Target, the protein component of ribonuclease P from Actinomycetota: MTRANGVQVQSRDVQRVFDEGRPVHGRRVVVFLASGTGAAAFVAGRKVGNAVTRNRARRILRAAWLEVAPGIGNGHDAVLVAREAIRGAKTQDLVAEMTQLLRGEITHP

Starting minibinder: SKAKKLSKKLDKAGKKFEDNDGNPKFWKKFKKAGKKLVKFLLKEAGLPPLSEDDEFKMIFELSAEVSIELFRQ

Co-folded model of the target and the binder:
Amino acid sequence: MTRANGVQVQSRDVQRVFDEGRPVHGRRVVVFLASGTGAAAFVAGRKVGNAVTRNRARRILRAAWLEVAPGIGNGHDAVLVAREAIRGAKTQDLVAEMTQLLRGEITHP
Amino acid sequence: SKAKKLSKKLDKAGKKFEDNDGNPKFWKKFKKAGKKLVKFLLKEAGLPPLSEDDEFKMIFELSAEVSIELFRQ
């Protein structure tokens, strides 16, 4: 059945980023970035902690991505994979880290 | 049971995927293990195959090692 809203993320968009995206390695996060239309996925595994801790990590990544992504434009799809060092981090830490990591991705002529 | 064996294989693949920071080689292995488990469970329940989107989401729901949230700006 047809979905009513235009904000649904298709699994193929996320799978393509996993398959083809270019990794940018940070201390707390790895960002896989590809050309796209603004789809994102936030991934956390057991190295980050239990289910509660993984959920917090994904929320931090999402909040930081919301803040940073407009600055790099909406022409990208991304997968953000939390690393163990995200434990104990705040959203501000991830905003700063992502800003540094992604400047090289958008300002290079 | 077969379901438990497939679930353990999925979890082992998920651990390798995470240990390698999402590397595409291990992503593909994780996805393959997950598809096997989903296919088995649907067949056991007498249910038709899932769409590609639903299968993708189900793989992560079944994994003990890796979780995901989808988002669009």
């Amino acid at each position: 059945m047809t979905r009513a809203n235009g904000v649904q993320v298709q699994s193929r968009d996320v799978q393509r980023v996993f398959d083809e995206g270019r990794p940018v390695h940070g201390r707390r996060v790895v960002v896989f970035l590809a050309s796209g239309t603004g789809a994102a996925a936030f991934v956390a595994g057991r190295k980050v902690g239990n289910a509660v801790t993984r959920n917090r990590a994904r929320r931090i990544l999402r909040a930081a991505w919301l803040e940073v992504a407009p600055g790099i434009g909406n022409g990208h799809d991304a997968v953000l994979v939390a690393r163990e060092a995200i434990r104990g981090a705040k959203t501000q830490d991830l905003v700063a880290e992502m800003t540094q990591l992604l400047r090289g991705e958008i300002t290079h002529p | 049971s077969k379901a438990k064996k497939l679930s353990k294989k999925l979890d082992k693949a998920g651990k390798k995927f995470e240990d390698n920071d999402g590397n595409p080689k291990f992503w593909k292995k994780f996805k393959k293990a997950g598809k096997k488990l989903v296919k088995f469970l649907l067949k056991e329940a007498g249910l038709p195959p899932l769409s590609e989107d639903d299968e993708f989401k189900m793989i992560f729901e079944l994994s003990a090692e890796v979780s995901i949230e989808l988002f669009r700006q």

The binder's strand pairs with the target strand running from A40 to G45, while its helices and loops meet the target helix bearing S11, Q15, F18 and D19. Target R46, K47, R58, R62 and R83 give the site much positive charge.

All structures here are computed, and each verdict rests on prediction rather than measured affinity. Every candidate mutates the baseline, the best binder so far.

## Candidate 1

The mutations are P to K at position 24 and K to R at position 28. Both old residues only graze target D19, and the proline also brushes target F18 and F32.

Predicted binding is much stronger, and this becomes the baseline. Binder K24 rests against target D19, and binder R28 forms a salt bridge with it. Added positive charge near this acid may explain the shared gain.

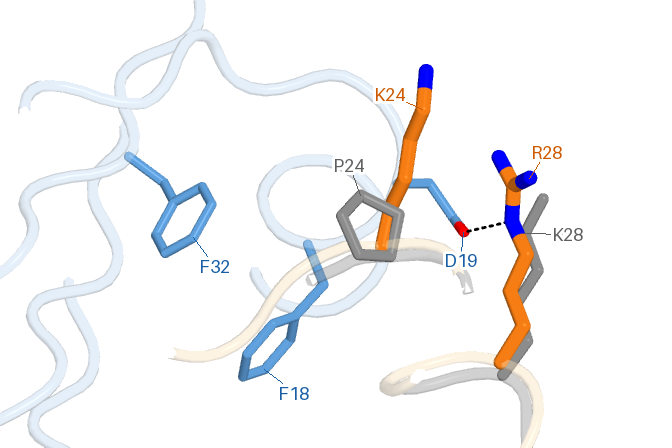
P24K and K28R near target F18, D19 and F32, with old side chains gray, new ones orange and target residues blue. Only one of the repeated predictions is pictured each time, with dashes for its possible hydrogen bonds; only those that persist from model to model count as bonds in the text.

## Candidate 2

Here G goes to A at position 22, A to K at 64 and E to D at 65. The glycine grazes target F18, F32 and V81. The other two hydrogen-bond to target R46, and the glutamate also packs against it.

The candidate scores far below the baseline. No reliable pose emerges, so any explanation is tentative, but lysine beside target R46 could be repelled.

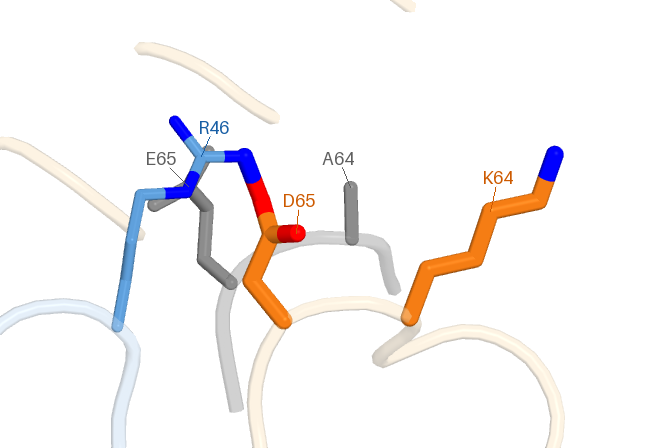
E65D and A64K beside target R46.

## Candidate 3

This candidate changes W to F at position 27, D to N at 53 and A to D at 64. The tryptophan lies against target Q15 and F18, the aspartate hydrogen-bonds to target S11, and the alanine's backbone bonds to target R46.

It comes out far behind in the prediction. Binder F27 adds target V14, but binder N53 keeps only the bond to S11's backbone, and binder E52 and F56 lose target Q15. A looser fit along this helix may be responsible.

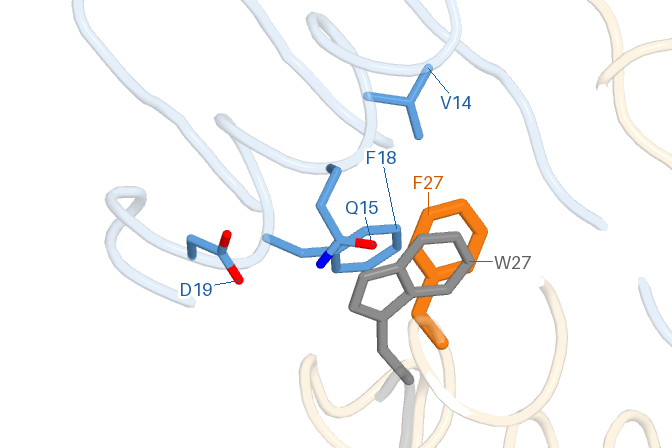
W27F with target V14, Q15, F18 and D19.

## Candidate 4

The mutations are E to T at position 52, V to H at 66 and I to W at 68. The glutamate hydrogen-bonds to target Q15, the valine skims the target strand, and the isoleucine sits against target A41 and V43.

By the score it is greatly inferior, and its placement is uncertain. Bulky rings may crowd the paired strands.

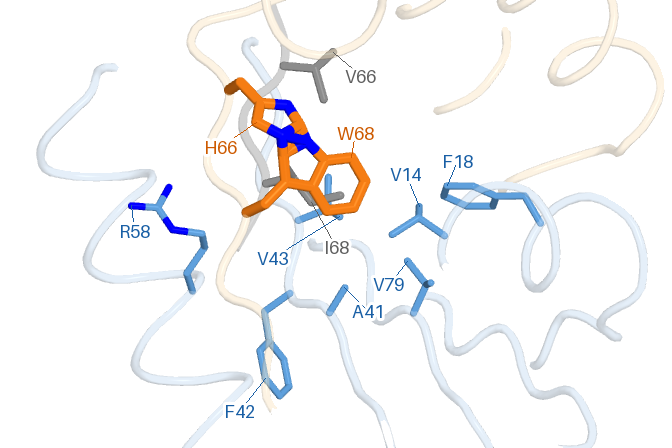
I68W and V66H among target V14, F18, A41, F42, V43 and R58.

## Candidate 5

W to F at position 27 joins K to Y at 57. The tryptophan contacts target Q15 and F18, while the lysine has no consistent partner.

Predicted binding is much weaker. Binder F27 retains both contacts and Y57 reaches target S11, but binder E52 loses target Q15 and binder L70 loses target V14. The tyrosine may unsettle its surroundings.

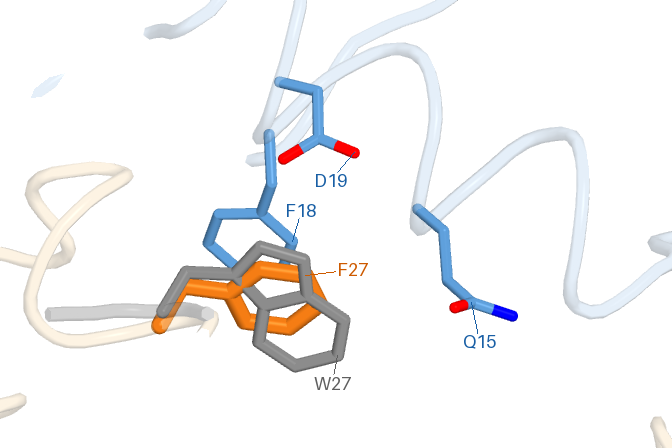
W27F beside target Q15, F18 and D19.

## Candidate 6

Now E becomes M at position 18 and L becomes V at 70. The glutamate lies along target G45 to K47, bonding to the backbone of R46 and K47. The leucine touches target V9 and V14.

This pair scores above the baseline and replaces it. Binder M18 settles against target V43, A44 and G45, while binder V70 keeps only V9. Flexible, nonpolar methionine plausibly suits that uncharged surface, though neither mutation is tested alone.

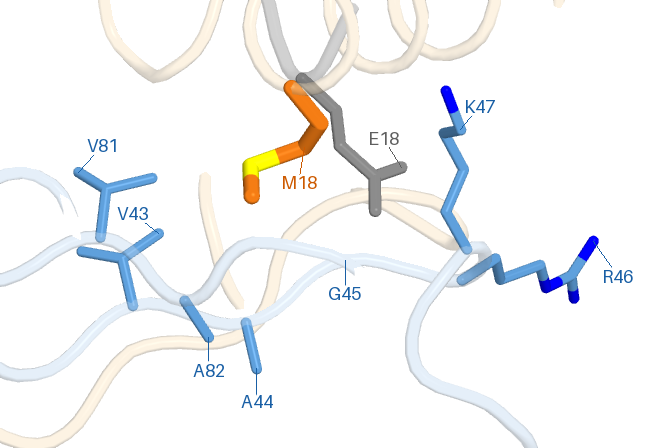
E18M near target V43 to K47, V81 and A82.

## Candidate 7

The mutations are D to E at position 19 and D to H at 21. These aspartates form salt bridges with target K47 and R83 respectively, and the second also touches target V30.

The prediction puts this candidate far behind. Binder E19 keeps its bridge, whereas H21 keeps only its packing. Binder R28 also loses its hold on target D19. Removing the charge facing target R83 probably contributes.

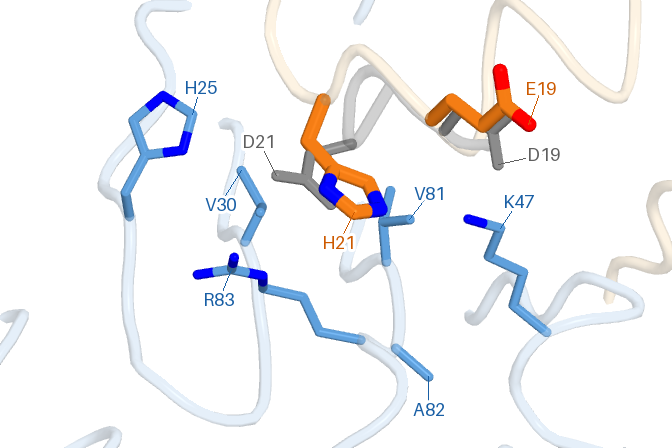
D21H and D19E near target V30, K47 and R83.

## Candidate 8

Here M changes to L at position 18 and F to Y at 71. The methionine covers target V43 to G45. The phenylalanine contacts target N5, F42, R62 and L66, with a backbone bond to A40.

The result is markedly inferior by the score. Binder L18 reaches only target G45, and Y71 loses target N5. Branched leucine may lack methionine's reach, and the added hydroxyl may fit poorly.

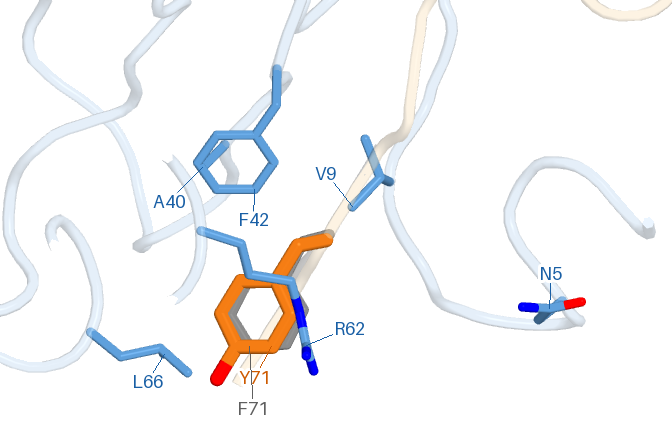
F71Y among target N5, A40, F42, R62 and L66.

## Candidate 9

The current baseline receives W to F at position 27, D to N at 53 and A to D at 64. The old residues contact target Q15 and F18, target S11, and target R46, respectively.

Predicted binding is weaker. Binder F27 adds target D19 and N53 keeps both bonds to S11, but D64 loses the bond to R46. Binder R28 also drops its bond to the backbone of target D19. These small losses only partly explain the result.

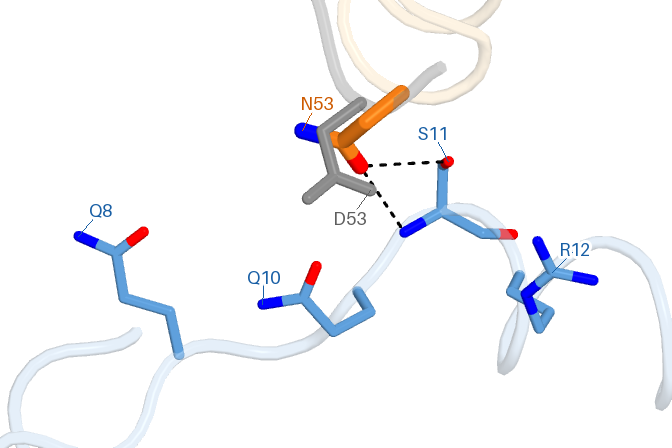
D53N beside target Q8, Q10, S11 and R12.

## Candidate 10

The mutations are R to P at position 28 and E to L at 69. The arginine forms a salt bridge with target D19. The glutamate forms one with target R62 and pairs its backbone with target F42.

The candidate scores about level, and the baseline stays. Both bridges disappear, but binder L69 packs against target F42, R58 and R62, and binder F56 and F60 reach target F18. New packing may offset the lost charge pairs.

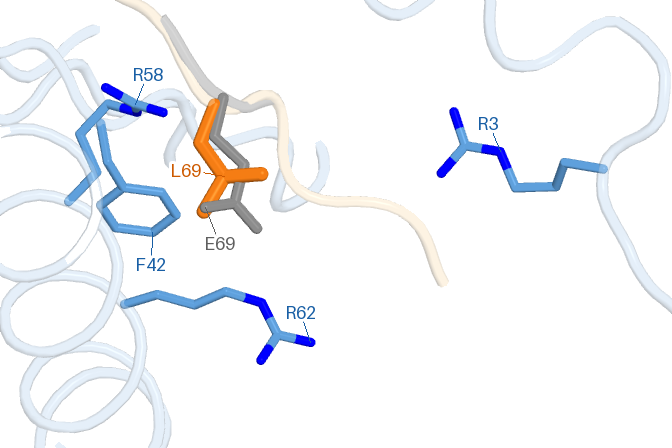
E69L beside target F42, R58 and R62.

## Candidate 11

Next, S becomes Y at position 67 and E becomes M at 69. The serine hydrogen-bonds to target A44 and R58, and the glutamate bonds to target F42 and R62.

It scores well below the baseline. Binder Y67 reaches target R54 and R58, and M69 lies against target F42 and R58 without a salt bridge. Binder E65 loses its backbone bond to target R46, suggesting that the tyrosine's bulk disturbs that end of the pairing.

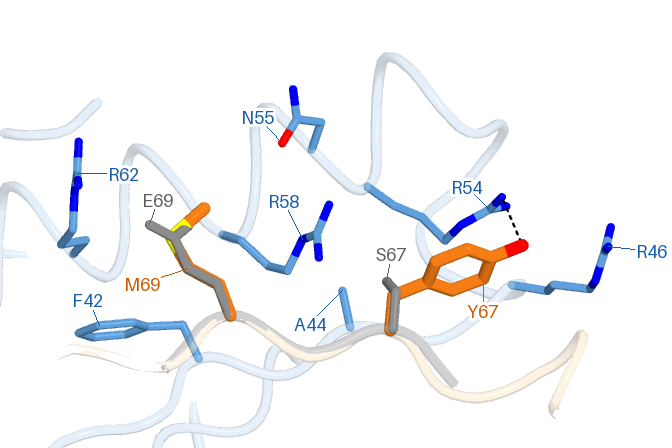
S67Y and E69M near target F42, A44, R46, R54, R58 and R62.

## Candidate 12

This candidate takes M to L at position 18 and E to F at 65. The methionine meets target V43 to G45, and the glutamate lies against target R46, bonded backbone to backbone.

Predicted binding is far weaker, with no dependable pose. Both mutations border the same stretch of target, and either could disrupt it.

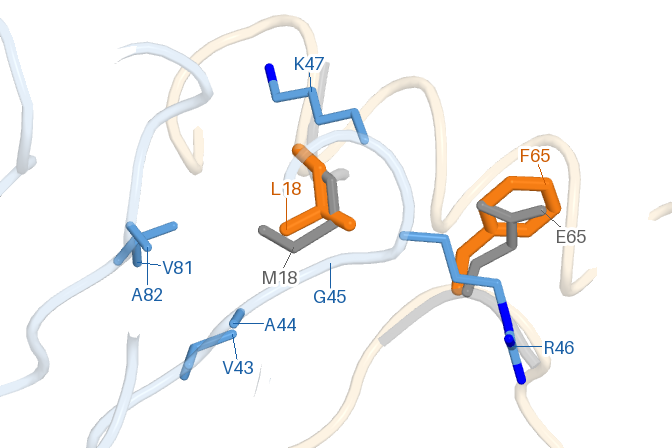
M18L and E65F near target V43 to K47.

## Candidate 13

The mutations are R to I at position 28 and E to P at 65. The old residues engage target D19 and R46, respectively.

This one falls far behind in the prediction. Binder I28 has no stable contact, and P65 keeps the backbone bond to R46 but loses the packing. Since candidate 10 does without the arginine, position 65 is the likelier cause.

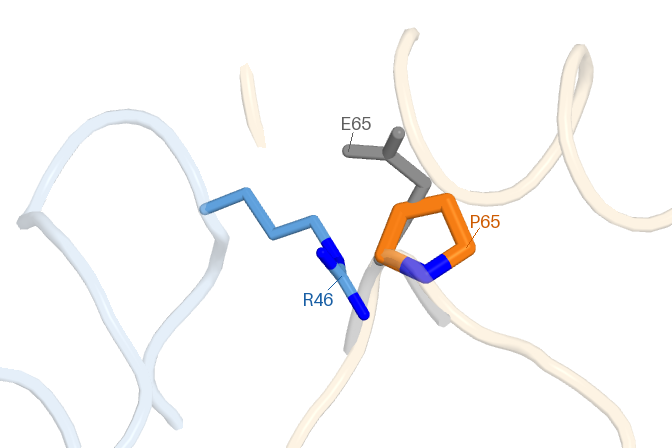
E65P beside target R46.

## Candidate 14

Here D goes to Q at position 21 and K to R at 24. The aspartate touches target V30 and forms a salt bridge with target R83, while the lysine rests on target D19.

The score is far below the baseline's. Binder R24 bonds to the target backbone from F18 to G21, and binder Q21 to that of A82, but the R83 bridge is gone. As in candidate 7, neutralizing position 21 may be costly.

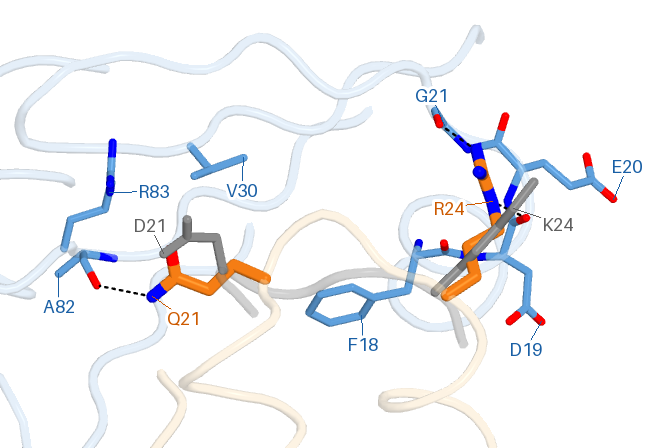
D21Q and K24R near target F18 to G21, V30, A82 and R83.

## Candidate 15

The mutations are W to F at position 27, F to Q at 40 and V to R at 70. The tryptophan contacts target Q15 and F18, the phenylalanine has no regular target partner, and the valine touches target V9.

The candidate comes out ahead in the prediction and becomes the baseline. Binder R70 packs along target V9, S11 and V14, hydrogen-bonding to S11 and the V9 backbone. Binder F27 adds target D19, and Q40 stays out of contact. Arginine's long stem and polar tip may drive the gain, though it is not tested alone.

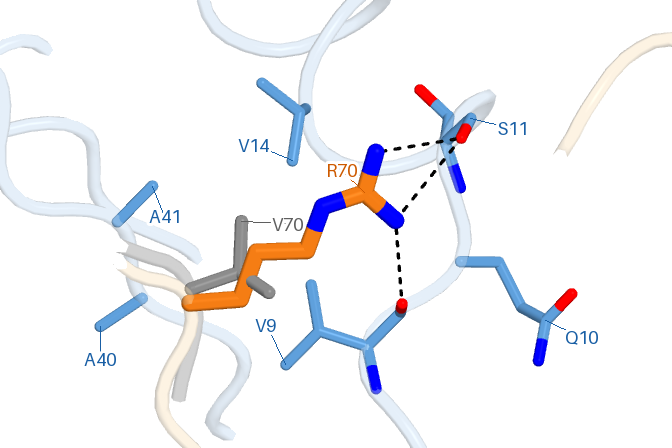
V70R among target V9, Q10, S11, V14, A40 and A41.

## Candidate 16

F to V at position 17 accompanies A to N at 64. The phenylalanine packs against target F18, and the alanine grazes target R46 and R54.

Predicted binding is much weaker. Binder N64 remains peripheral, V17 loses target F18, and binder M18 loses target K47 and V81. Valine is probably too short to replace the aromatic contact.

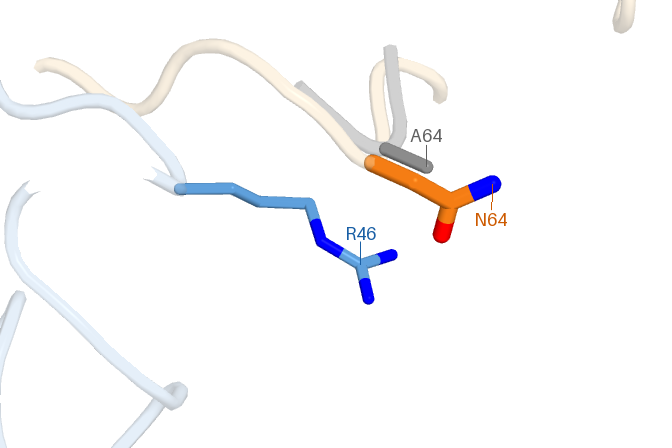
A64N near target R46.

## The resulting design

Candidate 15 is the best overall and scores far above the start, with a confidently predicted interface.

Final binder: SKAKKLSKKLDKAGKKFMDNDGNKKFFRKFKKAGKKLVKQLLKEAGLPPLSEDDEFKMIFELSAEVSIERFRQ

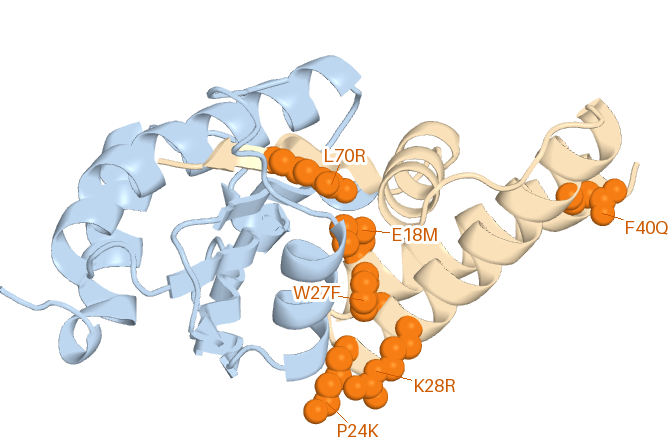
The final complex, with the target pale blue, the binder pale orange and side chains that differ from the start as orange spheres.

The predictions favor a binder strand whose positions 65, 67, 69 and 71 pair with the backbone of target R46, A44, F42 and A40. On the binder, they favor glutamate at 65, small serine at 67, isoleucine at 68, arginine at 70 toward target V9 and S11, and phenylalanine at 71.

Elsewhere they favor binder F17 against target F18, M18 against target V43, D21 facing target R83, and D53 at target S11. Basic residues at 24 and 28 suit target D19, although the salt bridges from 28 and 69 appear replaceable by packing. Position 27 accommodates either aromatic tried.

Changes to avoid, judged only in combination, are bulky rings at binder positions 65 to 68, a neutral residue at 21, leucine at 18, valine at 17 and the larger residues tried at 64.